Scientist: A loop phenylalanine sits amid the site on our target, a YopX protein domain-containing protein from Bacillus.

The target sequence is MNAAYRVWDGEQMHYWDDEGLRLFIDGSKWMLYSARSGEMIFEITNCKNKNAALMWGTGFTCKGKETFREDIVKYGIKQHIGVICYDKNQAKYKVVPLEMYHANAGGGGWTGFTLSRSTPIEVIGDVYKNPELLEVSE

The starting minibinder, 76 residues long, is SKTPEEYREIAEEIVRAVREDPASQRNQDRLLDFYFEIMAQLQDPNLSEETREKLIEIALYLEDAIDELLKWARRQ

Predicted structure:
Amino acid sequence: MNAAYRVWDGEQMHYWDDEGLRLFIDGSKWMLYSARSGEMIFEITNCKNKNAALMWGTGFTCKGKETFREDIVKYGIKQHIGVICYDKNQAKYKVVPLEMYHANAGGGGWTGFTLSRSTPIEVIGDVYKNPELLEVSE
Amino acid sequence: SKTPEEYREIAEEIVRAVREDPASQRNQDRLLDFYFEIMAQLQDPNLSEETREKLIEIALYLEDAIDELLKWARRQ
């Protein structure tokens, strides 16, 4: 089983396969810890950093890389922009067209395409590192 | 398996159903599932150029219908 994750710390993104990471989970609390040769380099906890986010992988890959919630993607022949979102009403991940991402009312459902193993997308960033990709020119 | 002409006929049927009842989750699912079936076929490197061009035309037709559905959904 592949337990991919990533953590946004408010400034940069950390991935499960970065060297020296350990993730601790105690109920609703979590801590990402980095160390080399036994010496701590940094620590991120959801208790101390309200801007921190822990994201599990979707279980689907794109070009050999795990995809995550809030990835920004290109899809379709016209190269439209969408965002990977979790639809609570249908219990599935979707590629949500950028227009519908902005228009969402927050009820837990999303209008979009079902994300599956064969969904032809290209990941171009994420909403944390690349908020500029969510802006529409004109 | 299916010819481009068979795919086109199915695409037209699905788009008609969505336009008649865009609130139907079943109709939305049919459109989305079929679109990605076409896109998956387009990833086959062994397609003839003629088949590829026809499938691209169908995919673009479906993308236009999807754009229409999403605009409808936003207004709800």

How do they meet?

Colleague: The structures are models, so every effect on binding is a prediction rather than a measurement. That phenylalanine, target Phe113, lies against Leu32, Tyr35 and Phe36 of binder helix 2. Helix 3 stretches from the target's Ile77 and Lys78 to its Pro97, Glu99 and Met100.

Scientist: What happens with glutamine in place of the binder's Asp64 and tyrosine in place of Leu70?

Colleague: Predicted affinity is lower. Asp64 originally pairs with target Lys78, and Leu70 rests on target Pro97 and Met100. The mutant cannot be placed reliably, so lost charge and added bulk are only possible causes.

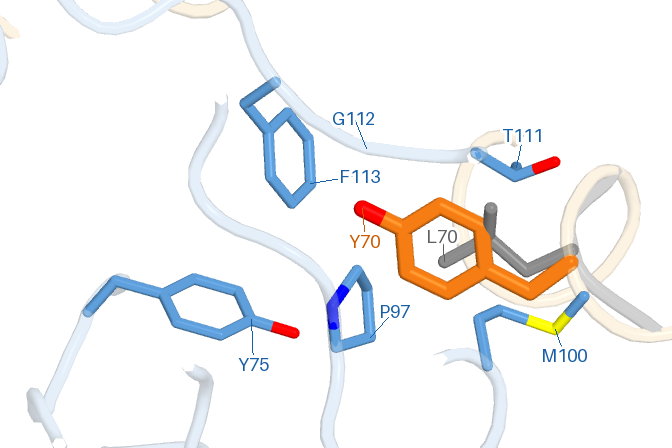
Tyrosine (new, orange) in place of Leu70 (old, gray), overlaid on the earlier pose, with target Pro97 and Met100 in blue. In every panel, a dashed line is a polar contact in that particular model; some don't hold up in repeat predictions, and the text doesn't count them.

Scientist: And histidine in place of Met39, in helix 2?

Colleague: Predicted affinity is about the same. Histidine keeps the contact with target Ile77 and adds the target's Gly76 and Pro120, without evident benefit. The start remains the best design so far.

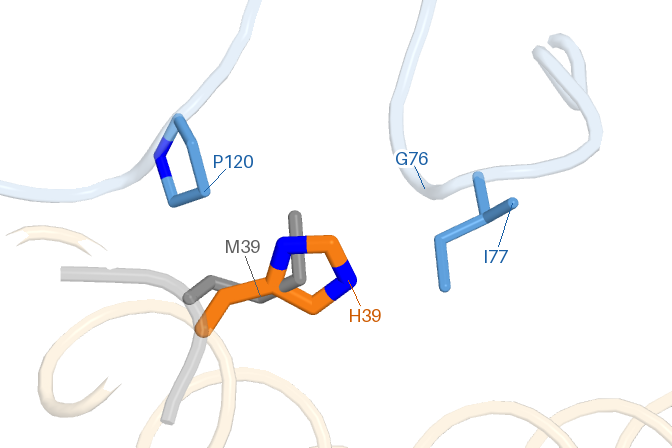
Histidine in place of Met39, with target Gly76, Ile77 and Pro120.

Scientist: What about isoleucine in place of Leu32, valine in place of Met39, arginine in place of Lys71 and lysine in place of Arg74?

Colleague: The modelled interaction gets weaker, with no dependable pose. Although conservative, these mutations reshape side chains touching target Phe113, Ile77 and Glu99, so shape may matter as well as chemical class.

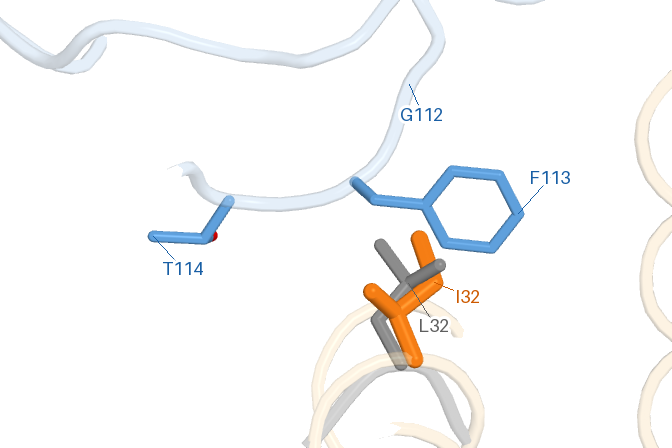
Isoleucine in place of Leu32, overlaid on the earlier pose beside target Gly112 and Phe113.

Scientist: Proline in place of Tyr35, arginine in place of Glu63, phenylalanine in place of Leu70 and alanine in place of Arg74?

Colleague: That set is expected to reduce affinity greatly. Its placement is uncertain, but proline could disrupt helix 2, arginine could repel target Lys78, and alanine cannot keep the salt bridge to target Glu99.

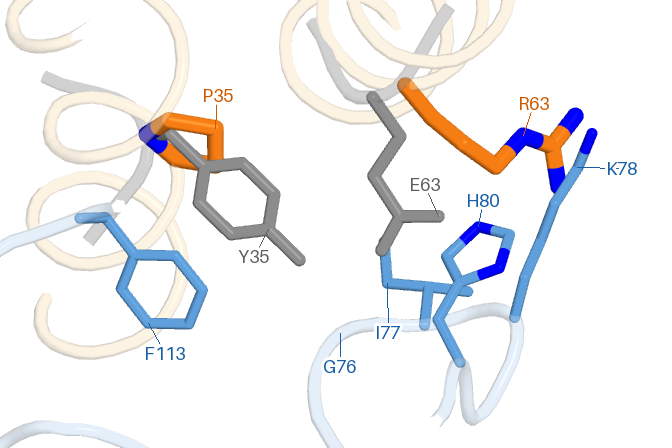
Arginine in place of Glu63 and proline in place of Tyr35, with target Ile77, Lys78 and Phe113.

Scientist: How about tyrosine in place of Arg26 and lysine in place of Leu70?

Colleague: The predicted effect is negative, and the binding geometry is unresolved. Arg26 has no stable target partner, so I suspect the charge introduced beside the target's nonpolar Pro97 and Met100.

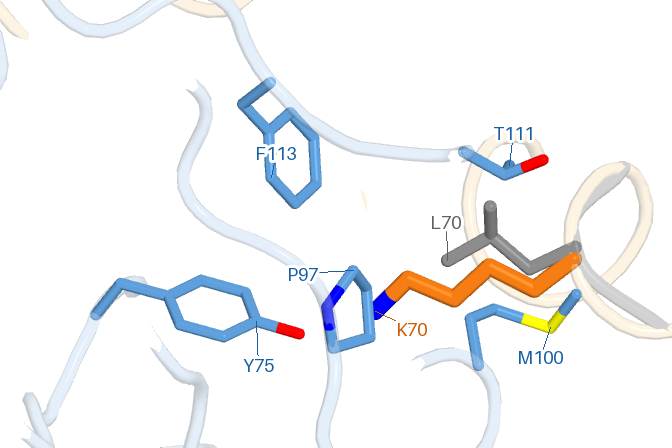
Lysine in place of Leu70, overlaid on the earlier pose near target Pro97 and Met100.

Scientist: Lysine in place of Tyr35, threonine in place of Phe36, isoleucine in place of Leu70 and lysine in place of Arg74?

Colleague: Predicted affinity is much lower. No convincing arrangement emerges, perhaps because both aromatic rings that cover target Phe113 are gone.

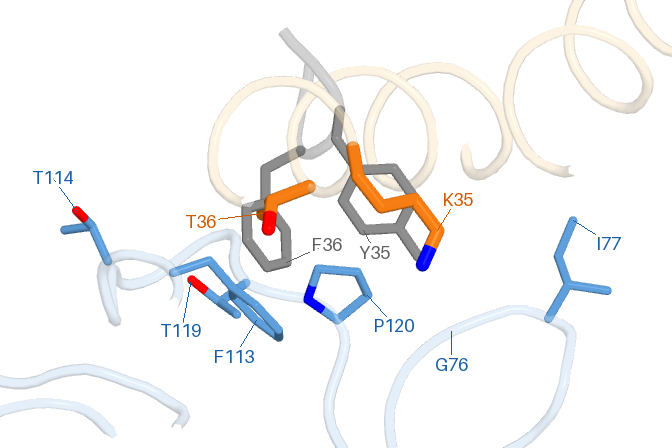
Threonine in place of Phe36 and lysine in place of Tyr35, with target Phe113 and Pro120.

Scientist: Suppose lysine in place of each of Tyr35, Leu42 and Arg74, with phenylalanine in place of Leu60?

Colleague: The modelled interaction gets far weaker. Tyr35 normally meets target Gly76 and Phe113, and Leu60 meets target Ile77. Charge and bulk may suit that nonpolar surface poorly, though the new contacts are unknown.

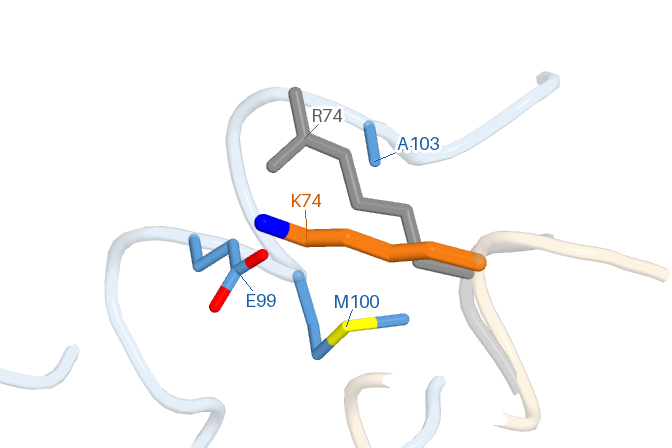
Lysine in place of Arg74, overlaid on the earlier pose by target Glu99 and Met100.

Scientist: What does valine in place of Ile66 do?

Colleague: It is expected to enhance affinity. In helix 3, isoleucine only grazes target Phe113, whereas the smaller valine settles against it. Binder Phe36 also gains target Val95, and binder Gln43 gains target Pro120, suggesting a closer fit. This becomes the best design so far.

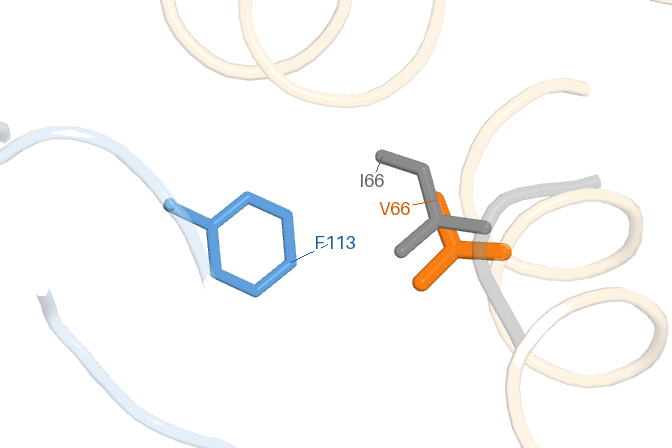
Valine in place of Ile66, with target Phe113.

Scientist: Building on that, glutamine in place of Leu70 and valine in place of Arg74?

Colleague: The predicted effect is strongly negative. Glutamine keeps target Pro97 and Met100 and hydrogen-bonds to the target's Glu99 backbone, while valine keeps Glu99 but loses Met100. Contacts alone hardly explain the drop. Burying a polar amide and removing a positive charge near Glu99 may both be costly.

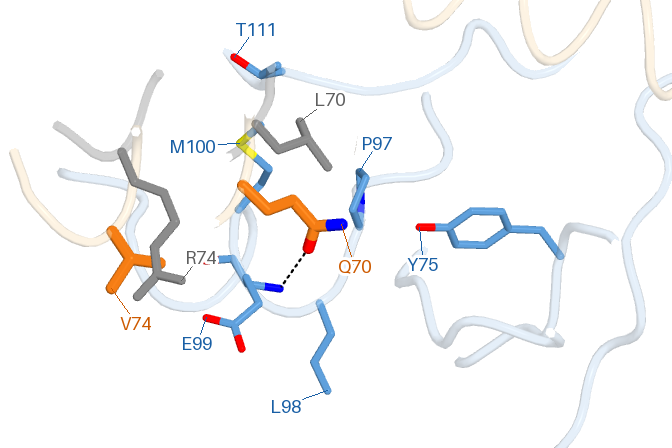
Glutamine in place of Leu70 and valine in place of Arg74, with target Pro97, Glu99 and Met100.

Scientist: Asparagine in place of Asp33, with serine in place of Glu63?

Colleague: Predicted affinity is lower. The short serine touches target Lys78 but loses glutamate's hydrogen bonds to the target backbone at Ile77 and Lys78. Asparagine, like aspartate, bonds to target Thr114.

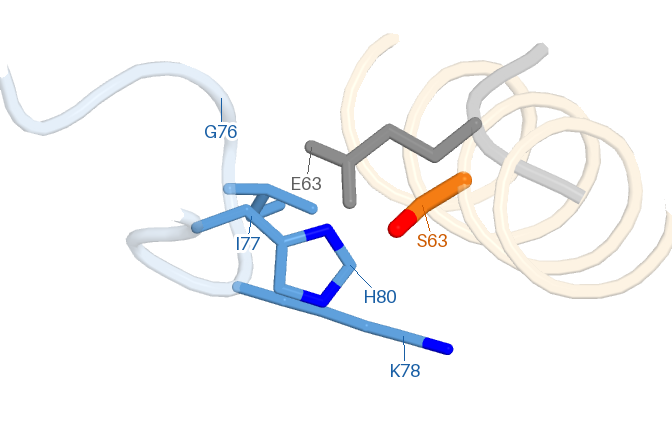
Serine in place of Glu63, with target Ile77 and Lys78.

Scientist: And asparagine in place of Asp33 alone?

Colleague: This too is expected to reduce affinity, so serine need not explain the previous loss. Asparagine touches target Phe113 and bonds to the Thr114 backbone, but binder Tyr35, Phe36 and Met39 lose target Phe113, Val95 and Pro120, respectively. In this design, that lost packing may outweigh new bonds to target Trp110 and Thr111.

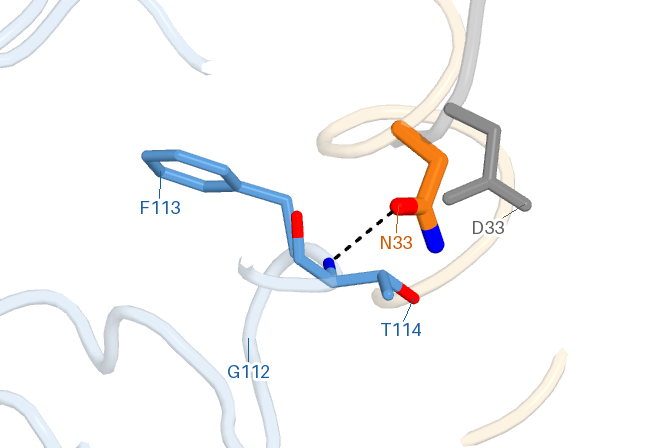
Asparagine in place of Asp33, with target Phe113 and Thr114.

Scientist: Leucine in place of Asp29, valine in place of Asp33, glycine in place of Ala40 and phenylalanine in place of Leu70?

Colleague: The modelled interaction gets much weaker, without a trustworthy pose. Valine's side chain cannot hydrogen-bond to target Thr114, glycine may loosen helix 2, and phenylalanine may crowd target Pro97.

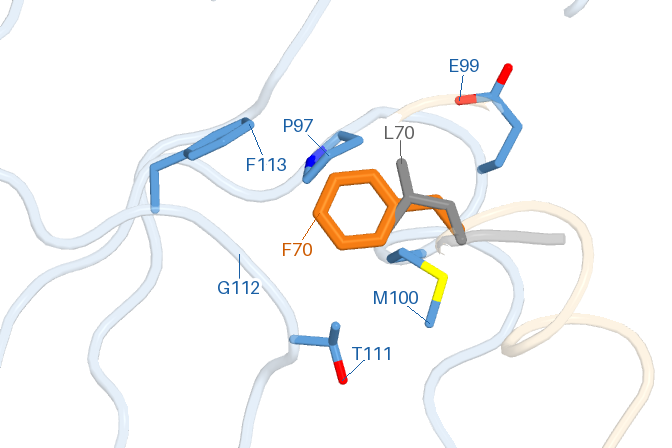
Phenylalanine in place of Leu70, with target Pro97 and Met100.

Scientist: What of isoleucine in place of Tyr35 and threonine in place of Glu63?

Colleague: Predicted affinity is far lower. The mutant's position is unclear, but it lacks the tyrosine ring on target Phe113 and the glutamate that reaches the target backbone. Both replacements also branch near their own backbone, which could fit these helices poorly.

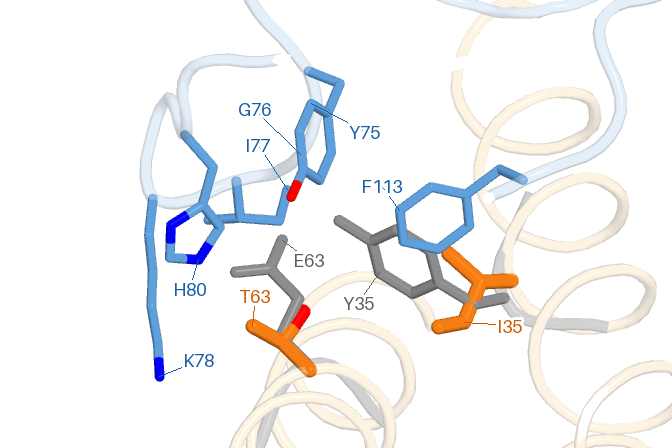
Threonine in place of Glu63 and isoleucine in place of Tyr35, overlaid on the earlier pose with target Ile77, Lys78 and Phe113.

Scientist: Glutamate in place of Asp29, methionine in place of Leu42, tyrosine in place of Ile56 and leucine in place of Glu63?

Colleague: The predicted effect is positive, and all four carry forward. Asp29 only brushes target Gln90, while the longer glutamate forms a salt bridge with target Lys94 and bonds to the target's Gly112 backbone. Met42 has no lasting contact, Tyr56 stays on target Ile77, and Leu63 keeps packing but gives up the backbone bonds. Glu29 plausibly helps, though no mutant isolates it.

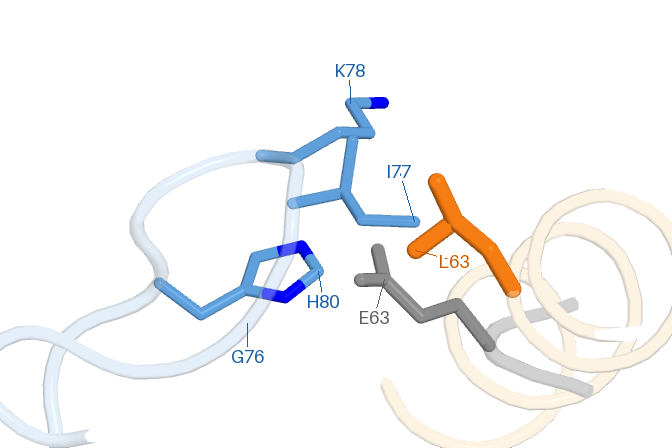
Leucine in place of Glu63, with target Ile77 and Lys78.

Scientist: Arginine in place of Leu32, alanine in place of Tyr35, and tryptophan in place of both Leu63 and Leu70?

Colleague: These are expected to reduce affinity sharply. With no reliable complex, I can only infer why: arginine brings charge to target Pro97 and Phe113, alanine loses tyrosine's bond to the target's Ile77 backbone, and the tryptophans may be too large.

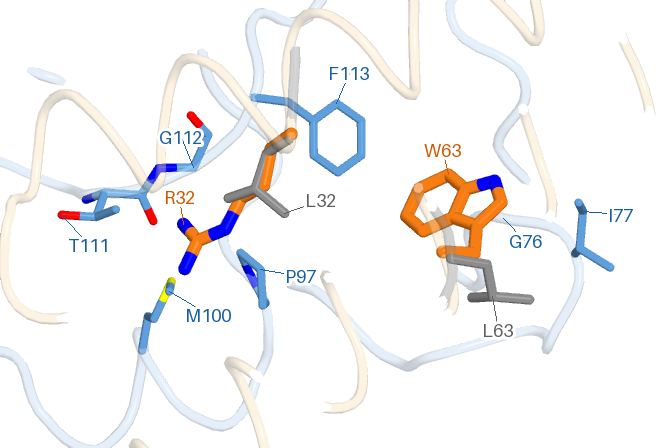
Arginine in place of Leu32 and tryptophan in place of Leu63, overlaid on the earlier pose with target Ile77 and Phe113.

Scientist: Glutamate in place of both Met39 and Tyr56?

Colleague: The predicted effect is heavily negative. Glu39 keeps target Ile77 but loses the target's Gly76 and Pro120, while Glu56 lets go of Ile77, as do binder Tyr35 and Leu63. Two carboxylates probably make poor neighbours for that hydrophobic side chain.

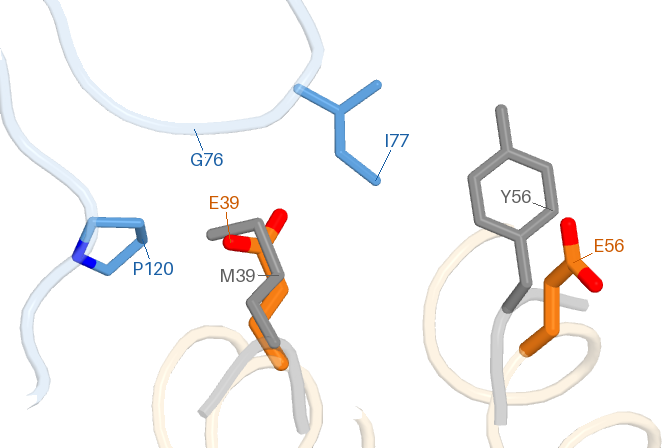
Glutamate in place of Met39 and Tyr56, with target Gly76, Ile77 and Pro120.

Scientist: Methionine in place of Phe36 and glutamate in place of Leu63?

Colleague: The modelled interaction gets much stronger, making this the best design so far. The restored glutamate recovers the backbone bonds to target Ile77 and Lys78 and adds a bond to target His80, which binder Asp67 gives up. Flexible methionine keeps target Tyr75, Phe113 and Pro120, losing Gly76. Either mutation, or both, could account for the gain.

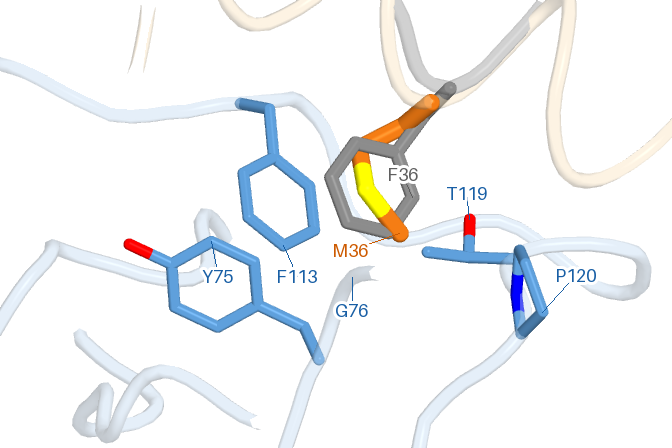
Methionine in place of Phe36, with target Tyr75, Phe113 and Pro120.

Scientist: Asparagine in place of Asp33, glutamine in place of Met36, leucine in place of Gln41 and valine in place of Ala73?

Colleague: Predicted affinity is essentially unchanged, so these are not kept. Asn33 preserves aspartate's contacts, and position 41 stays off the target. Gln36 loses target Tyr75 and Pro120, which Val73 may offset by nestling against target Glu99 and Met100.

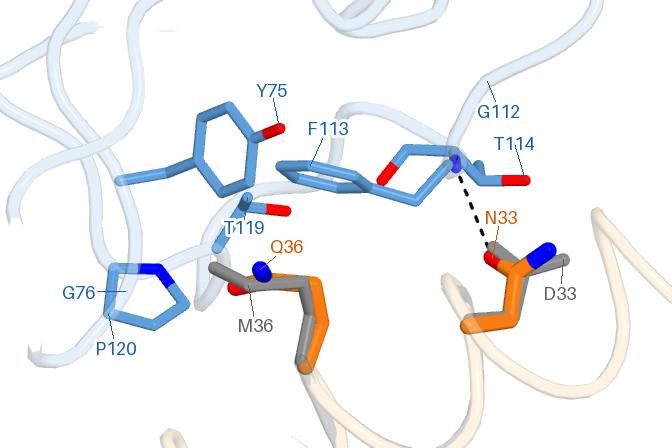
Glutamine in place of Met36 and asparagine in place of Asp33, with target Phe113, Thr114 and Pro120.

Scientist: Which design comes out best overall?

Colleague: The one carrying Glu29, Met36, Met42, Tyr56 and Val66, with Glu63 restored. Its predicted affinity is far higher than the start's, and its interface is modelled with confidence.

Its sequence is SKTPEEYREIAEEIVRAVREDPASQRNQERLLDFYMEIMAQMQDPNLSEETREKLYEIALYLEDAVDELLKWARRQ

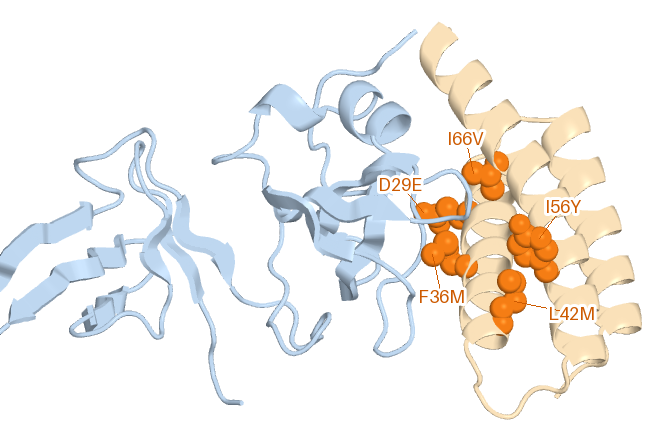
The final complex, with the target pale blue, the binder pale orange and side chains that differ from the start as orange spheres.

Scientist: So what does this target want from a binder?

Colleague: The predictions favor hydrophobic cover for the target's Phe113, Ile77 and Pro120, supplied by binder Leu32, Tyr35, Met36, Met39 and Leu60, with valine preferred to isoleucine at 66. They favor keeping Leu70 against target Pro97, although its replacements all come with other mutations.

Around that core, they favor charged side chains that reach a partner: Glu63 for the target's Ile77 and Lys78 backbone and His80, Glu29 for target Lys94, Asp33 for target Thr114, and Arg74 for target Glu99. They argue against charge at binder positions 32, 35, 39 and 70, large rings at 70, and proline or glycine within helix 2.